# A minibinder for a Hypoxylaceae hypersensitive response-inducing protein

The target is a hypersensitive response-inducing protein from the fungal family Hypoxylaceae. Nothing here is measured: all structures and effects on binding are computed predictions.

Target sequence: MKSNTLLATLFAASASAAVMKPRQANSFSVSNFTASCIPHSLFCTYEFAVITDPTSASPSGNSSPAKCSLMLQGPDYLPPVNLTGCDGGAYSWAVTLPQAGGLELSITTAKDSHTNYTGIYDIPADQLVAEQHGAVIDQRYTGPPEFAVPIALANS

Starting design: GPDLALMSEQEVFRYISEILQENAPLILRYVAQVNGGGASAAEKRRQYRELREQRAARLYRLWLREKRKHNRQQ

A model of the two together, with the target as the first chain:
Amino acid sequence: MKSNTLLATLFAASASAAVMKPRQANSFSVSNFTASCIPHSLFCTYEFAVITDPTSASPSGNSSPAKCSLMLQGPDYLPPVNLTGCDGGAYSWAVTLPQAGGLELSITTAKDSHTNYTGIYDIPADQLVAEQHGAVIDQRYTGPPEFAVPIALANS
Amino acid sequence: GPDLALMSEQEVFRYISEILQENAPLILRYVAQVNGGGASAAEKRRQYRELREQRAARLYRLWLREKRKHNRQQ
């Protein structure tokens, strides 16, 4: 092994050793997802729970889902969210507003000291309803309260 | 919600007052959240007043816009 690149092992043929598959995260499991602008107020809220949901038969960690929430100024429409942490600090999340409408939720957690798992979930515009109350608007999410966020592999 | 264009100025001030009362606990919750316990009481009071004024001003400007649209259609 001449280089310090971890070229190791094109032979993860040790895979022959199908003996052990490393645990691998394929998605984040989001539950109880709510997002809405509070009627007659300056504020909108995002709230959800998240846990890494590996493809193995069971999540073997003892961890419970992490609570993620933030109150932001709207008013009227759901605002973007700059990267912020969930309770417990294991997960971070952000929301961007695509040009086509909808929301783009991203979730990040550490894989190791150099690498993150990151997943992106696109909320289509038809899952955001803007109800009009006179001249006042309040937008809210009306899509599924639970969904999987595919992890787009490894690096930040 | 109510049709702002049909309100008199006295009615909109009453409406704004009611909205500010309903918003008060939300503004306090927001101020607590953004400061995380790190700001002085005086700074928190300043932020509260600023947000309260921002909300009132927004509602009043909305009323003016809707009222003017309505009056031009008369």
């Amino acid at each position: 092994m001449k280089s310090n690149t971890l070229l190791a092992t094109l032979f993860a043929a040790s895979a022959s050793a199908a003996v052990m598959k490393p645990r691998q995260a394929n998605s984040f499991s989001v539950s109880n997802f709510t997002a809405s602008c509070i009627p007659h107020s300056l504020f909108c809220t995002y709230e959800f729970a998240v846990i890494t949901d590996p493809t193995s038969a069971s999540p073997s960690g003892n961890s419970s889902p992490a609570k993620c929430s933030l109150m932001l100024q709207g008013p009227d429409y759901l605002p973007p969210v700059n990267l912020t942490g969930c309770d417990g600090g294991a997960y971070s999340w952000a929301v961007t507003l695509p040009q086509a409408g909808g929301l783009e939720l991203s979730i990040t957690t550490a894989k190791d000291s150099h690498t993150n798992y990151t997943g992106i979930y696109d909320i289509p515009a038809d899952q955001l309803v803007a109800e009009q109350h006179g001249a006042v608007i309040d937008q809210r999410y009306t899509g599924p309260p639970e969904f999987a966020v595919p992890i787009a592999l490894a690096n930040s | 919600g109510p049709d702002l264009a049909l309100m008199s100025e006295q009615e909109v001030f009453r409406y704004i007052s009611e909205i500010l009362q309903e918003n008060a606990p939300l503004i306090l919750r927001y101020v607590a959240q953004v400061n995380g316990g790190g700001a002085s009481a005086a700074e928190k009071r300043r932020q509260y007043r600023e947000l309260r004024e921002q909300r009132a001003a927004r509602l009043y400007r909305l009323w003016l816009r809707e009222k003017r649209k309505h009056n031009r259609q008369q």

The 74-residue binder lays two helices against the target. On helix 1, Tyr15, Ile19 and Asn23 meet the target loop at His40 and Ser41. Leu26, Ile27, Arg29, Tyr30 and Gln33 cover target Ile38 and a strand surface formed by Phe43, Met71, Leu72 and Gln73.

On helix 2, Leu51 and Arg55 lean on target Leu42, and Gln54 hydrogen-bonds to target Gln73. Arg58 forms a salt bridge with target Asp76, while Leu62 and Glu66 reach target Ala135.

## 1. Leu26→His + Arg55→Ile

Leu26 rests on target Ile38 and Phe43. Arg55 lies along target His40, Ser41 and Leu42, hydrogen-bonding to the His40 backbone. This mutant's engagement with the target likely intensifies greatly, and it becomes the working design.

His26 keeps both contacts and adds target Met71, while Ile55 touches only target Leu42, which binder Leu51 releases. Helix 1 gains a hydrogen bond from Asn23 to target Ser41, a salt bridge from Arg29 to target Glu47, and contact between Gln33 and target Leu70. The helix may be better seated, though neither substitution can take sole credit.

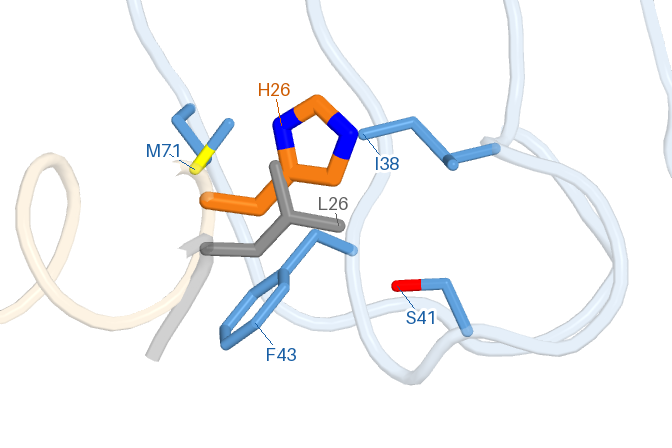
Leu26→His beside target Ile38, Ser41, Phe43 and Met71, with the old side chain gray, the new one orange and target residues blue. These views use one predicted model apiece and draw its polar contacts as dashes; the description keeps to bonds found in a majority of the models.

## 2. His26→Val + Leu51→Gln

His26 touches target Ile38, Phe43 and Met71, and Leu51 now also rests on that phenylalanine. Carrying these substitutions, the binder is probably far weaker than the working design.

No reliable bound arrangement emerges. Valine may be too short to span the histidine's three partners, and glutamine puts a polar group against an aromatic ring.

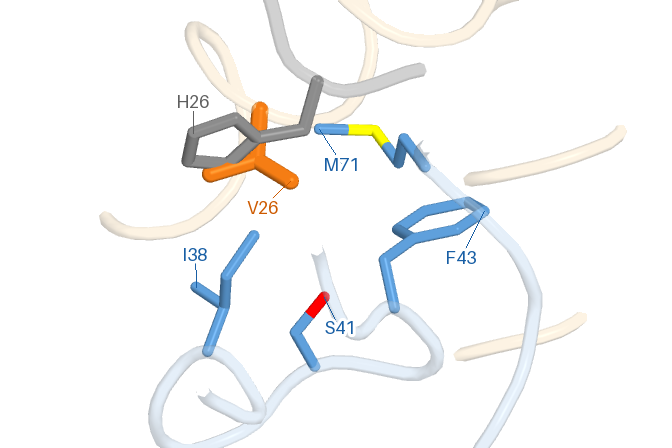
His26→Val with target Ile38, Ser41, Phe43 and Met71.

## 3. His26→Tyr + Leu51→Ser

The same two binder neighbors of target Phe43 change again. The predicted outcome is a large loss of engagement.

Tyr26 keeps target Ile38 and Met71 but loses Phe43, which Ser51 only grazes. A new contact between Gln54 and target Leu42 does not compensate. Poorer burial of the phenylalanine is a plausible cause.

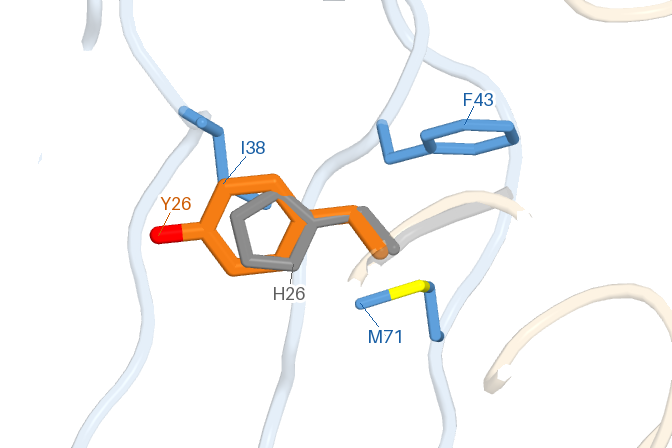
His26→Tyr with target Ile38, Phe43 and Met71.

## 4. Leu59→Thr

Leu59, on helix 2, only brushes target His40. Engagement likely intensifies, and Thr59 joins the working design.

The threonine makes no lasting contact with the target, so the contacts do not explain the gain.

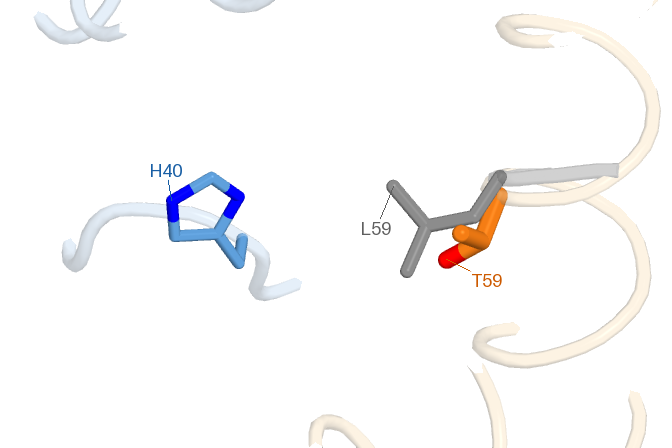
Leu59→Thr near target His40.

## 5. Ile27→Met + Ile55→Gln

Ile27 sits against target Phe43, and Ile55 against target Leu42. This mutant probably binds about as well as the working design, which stays unchanged.

Both new residues keep those partners, and Gln55 adds a hydrogen bond to the target Leu42 backbone. That bond may only repay the cost of removing water from the amide.

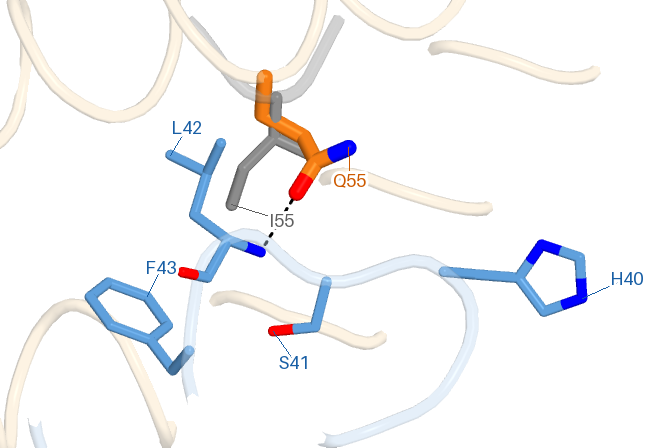
Ile55→Gln with target His40, Ser41, Leu42 and Phe43.

## 6. Arg29→Trp + Tyr30→Asn

Arg29 pairs with target Glu47 and lies on Met71, while Tyr30 spans target Phe43, Met71, Leu72 and Gln73. The computed result is a large loss of engagement.

The binder cannot be placed with confidence. Tryptophan cannot form the salt bridge and asparagine lacks the broad ring, so either change could be responsible.

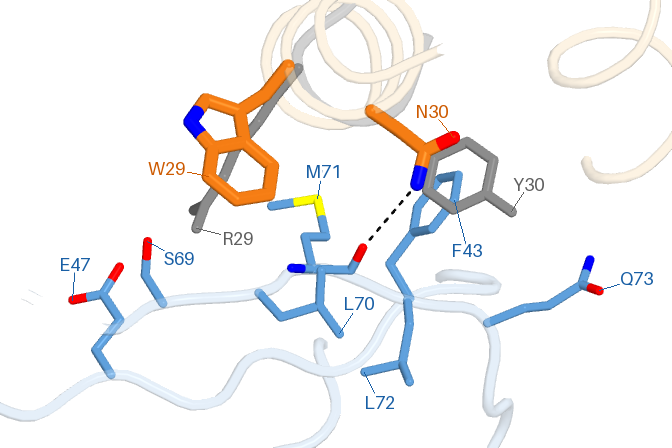
Arg29→Trp + Tyr30→Asn with target Phe43, Glu47 and Ser69 through Gln73.

## 7. Tyr30→Leu + Glu66→Met

Tyr30 covers the target strands, and Glu66 touches target Ala135 from far along helix 2. Engagement likely fades sharply.

The bound position is again uncertain. Both mutants lacking Tyr30 fare badly, suggesting that its ring matters beyond simple hydrophobicity, although each carries a second substitution.

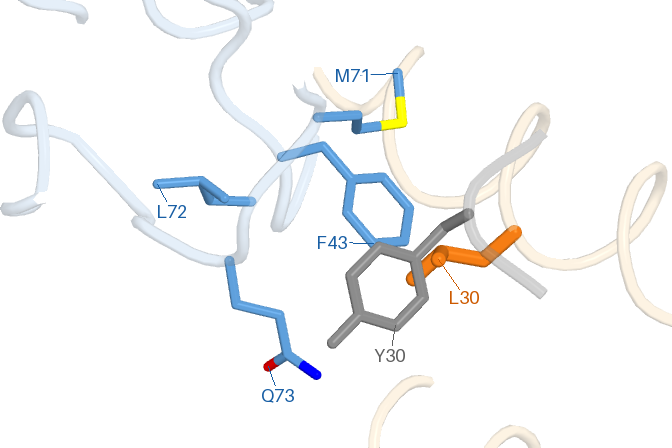
Tyr30→Leu, laid onto the working design's pose, with target Phe43, Met71, Leu72 and Gln73.

## 8. Asn23→Gln

Asn23 hydrogen-bonds to target Ser41 and the His40 backbone. With glutamine, the binder is probably no different in strength, and Asn23 stays.

Gln23 keeps the bond to target Ser41 and shifts its backbone bond to target Pro39. The loop apparently offers a partner for either length of amide.

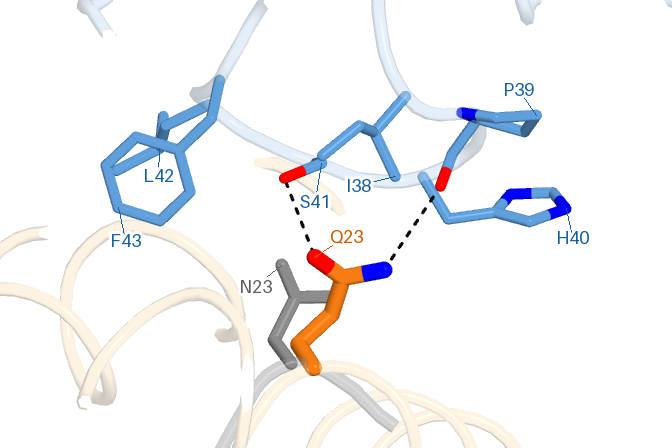
Asn23→Gln with target Ile38 through Phe43.

## 9. Leu51→Glu + Ile55→Phe

Leu51 and Ile55 cover target Phe43 and Leu42, respectively. The predicted effect on engagement is a large loss.

No dependable complex is found. A charge beside target Phe43 would be costly to bury, and a rigid ring at position 55 may crowd the target loop.

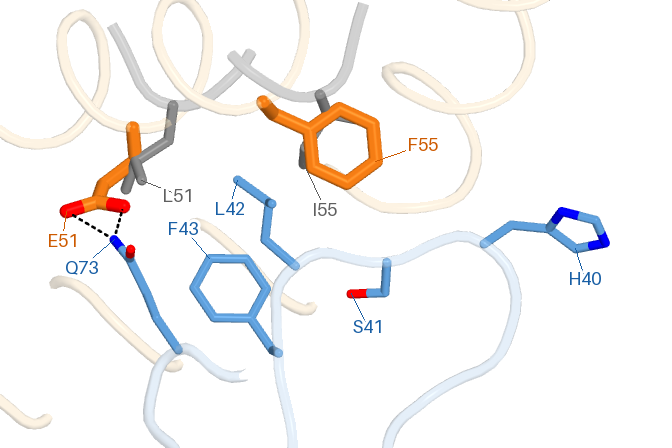
Leu51→Glu + Ile55→Phe with target His40 through Phe43 and Gln73.

## 10. Gly1→Gln + His26→Leu

The terminal Gly1 grazes target Gly134, while His26 sits among target Ile38, Phe43 and Met71. This mutant's engagement likely falls steeply.

Its placement is unresolved. Since Gly1 is peripheral, the return to leucine is the likelier cause, suggesting that histidine contributes to the first mutant's gain without proving it.

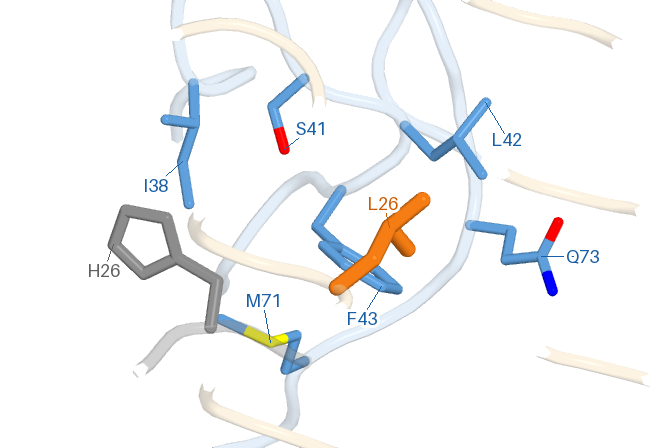
His26→Leu, laid onto the working design's pose, with target residues including Ile38, Phe43 and Met71.

## 11. Asn23→Gln + Gln54→Lys

Asn23 bonds to target His40 and Ser41, and Gln54 now only skims target Leu42 and Gln73. Carrying both substitutions, the binder probably matches the working design, and neither is kept here.

Gln23 again bonds to target Pro39 and Ser41, Lys54 settles on target Leu42, and Tyr30 gains a hydrogen bond to target Gln73. Added contacts need not improve predicted binding.

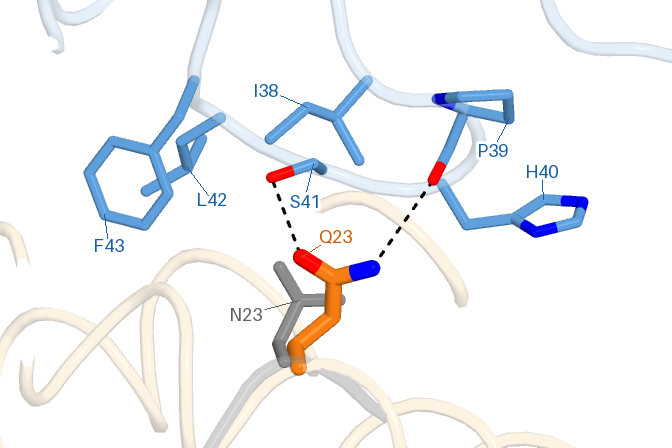
Asn23→Gln beside target residues including Pro39, His40 and Ser41.

## 12. Ala32→Glu + Ile55→Gln

Ala32, on helix 1, has no persistent target contact, and Ile55 rests on target Leu42. The modelled outcome is a loss of engagement.

Gln55 touches target Ser41 and Leu42 and bonds to the latter's backbone, while Glu32 finds no partner. Since Gln55 is tolerated in mutant 5, suspicion falls on the added negative charge, though the contacts show no mechanism.

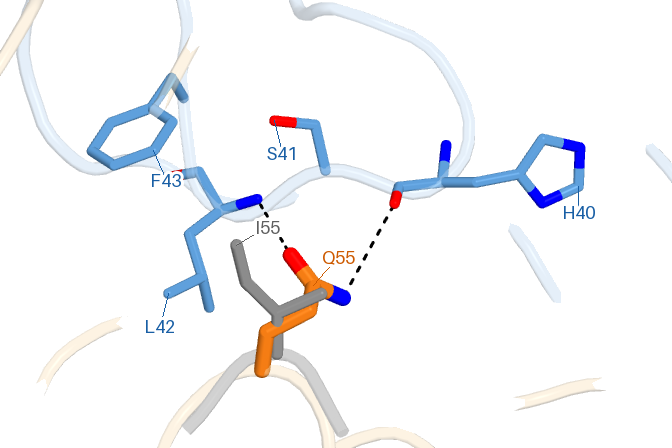
Ile55→Gln beside target His40 through Phe43.

## 13. Gln33→Leu + Leu51→Tyr

Gln33 touches target Leu70 and Met71 and hydrogen-bonds to the Met71 backbone. Leu51 meets target Phe43. Engagement likely fades.

Leu33 retains only the packing against target Met71. Tyr51 reaches target Leu42 and Phe43, and Tyr15 gains contact with target His40, but His26 loses target Phe43. The missing backbone bond and crowding around the phenylalanine may both contribute.

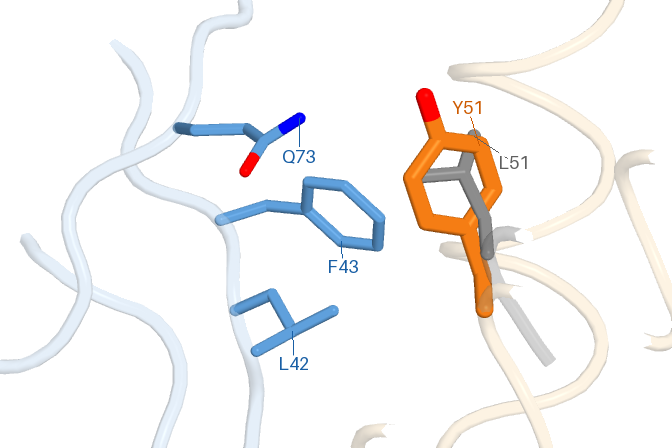
Leu51→Tyr with target Leu42, Phe43 and Gln73.

## 14. Gln54→Lys

Gln54, in light contact with target Leu42 and Gln73, now changes alone. The binder is probably neither stronger nor weaker, so the working design stands.

Lys54 lies on target Leu42, and both it and Tyr30 hydrogen-bond to target Gln73. Competition from water may leave these bonds with little net value.

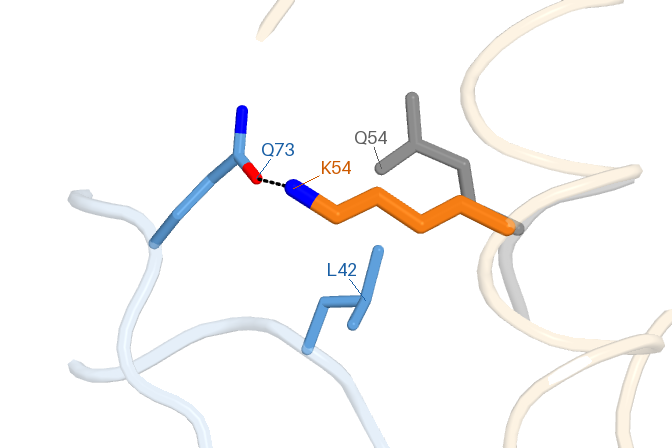
Gln54→Lys with target Leu42 and Gln73.

## 15. Gln54→Lys + Leu62→Ile

Gln54 skims target Leu42 and Gln73, and Leu62 scarcely reaches target Ala135 and Val136. The predicted outcome is improved engagement, and both substitutions enter the working design.

The new contacts of mutant 14 recur. In addition, Ile62 fits against target Val136, and Arg65 hydrogen-bonds to the target Ala135 backbone. Lys54 alone is neutral, so Ile62 appears to make the difference, by itself or together with the lysine. Its branching may suit this small hydrophobic patch.

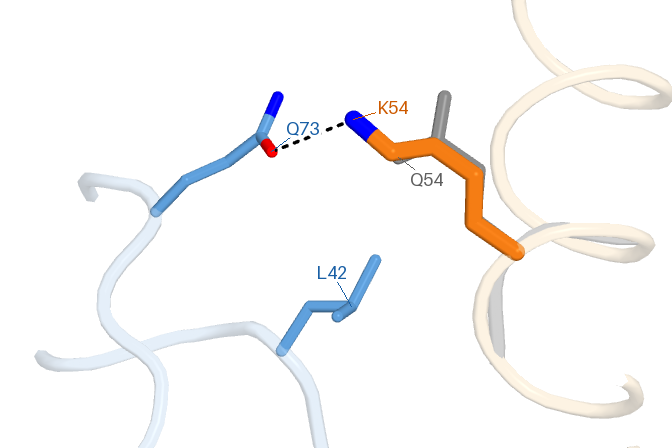
Gln54→Lys beside target Leu42 and Gln73.

## 16. Arg29→Gln + Ala32→Glu

Arg29 engages target Glu47 and Met71, whereas Ala32 has no regular partner. This mutant's engagement likely weakens greatly.

No convincing binding geometry emerges. Removing a positive charge and adding a negative one plausibly turns attraction to target Glu47 into repulsion.

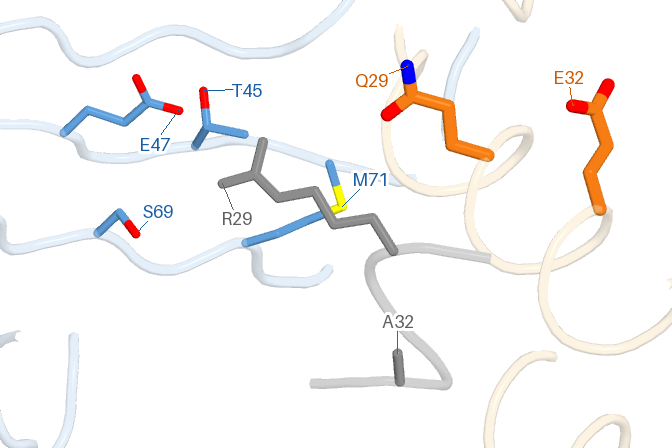
Arg29→Gln + Ala32→Glu, laid onto the working design's pose, with target Thr45, Glu47, Ser69 and Met71.

## 17. Ile19→His + Arg29→Val

Ile19 leans on target His40, and Arg29 bridges to target Glu47 while touching Met71. With these substitutions, the binder is probably far weaker than the working design.

His19 keeps its contact and adds a bond to the target His40 backbone. Val29 still touches target Met71, but the salt bridge disappears, as does the bond from Arg65 to target Ala135. The lost charge pair is the likeliest cause, since every mutant replacing Arg29 suffers heavily, though none isolates it.

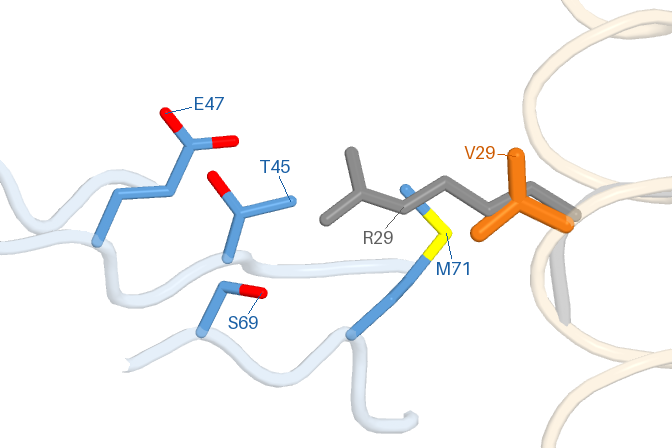
Arg29→Val with target Thr45, Glu47, Ser69 and Met71.

## What this target wants from a binder

The best design is mutant 15, which carries Leu26→His + Gln54→Lys + Arg55→Ile + Leu59→Thr + Leu62→Ile. It is predicted to bind far better than the start, with a confidently modelled interface.

Final design: GPDLALMSEQEVFRYISEILQENAPHILRYVAQVNGGGASAAEKRRQYRELREKIAARTYRIWLREKRKHNRQQ

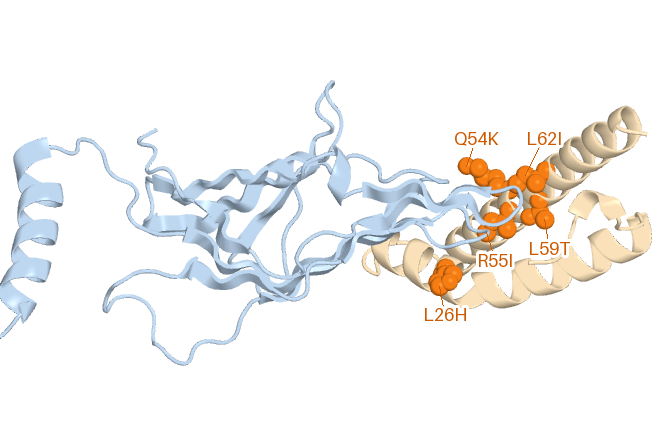
The whole final complex, with the target pale blue, the binder pale orange and side chains that differ from the start as orange spheres.

On helix 1, the predictions favor histidine at 26 among target Ile38, Phe43 and Met71, arginine at 29 opposite target Glu47, and tyrosine at 30 across the target strands. Amides flank this core: asparagine or glutamine at 23 for the target loop, and glutamine at 33 for the target Met71 backbone.

On helix 2, they favor leucine at 51 on target Phe43, isoleucine at 55 on target Leu42, threonine at 59, and isoleucine at 62 on target Val136, accompanied by lysine at 54. Gln55 appears tolerated alongside Met27. Arg58 retains its salt bridge to target Asp76 but is never varied.

The predictions argue against uncovering or crowding target Phe43, placing polar residues at binder position 51, introducing glutamate at 32, and replacing His26, Arg29 or Tyr30. These warnings come from paired substitutions, so each residue's share remains an inference.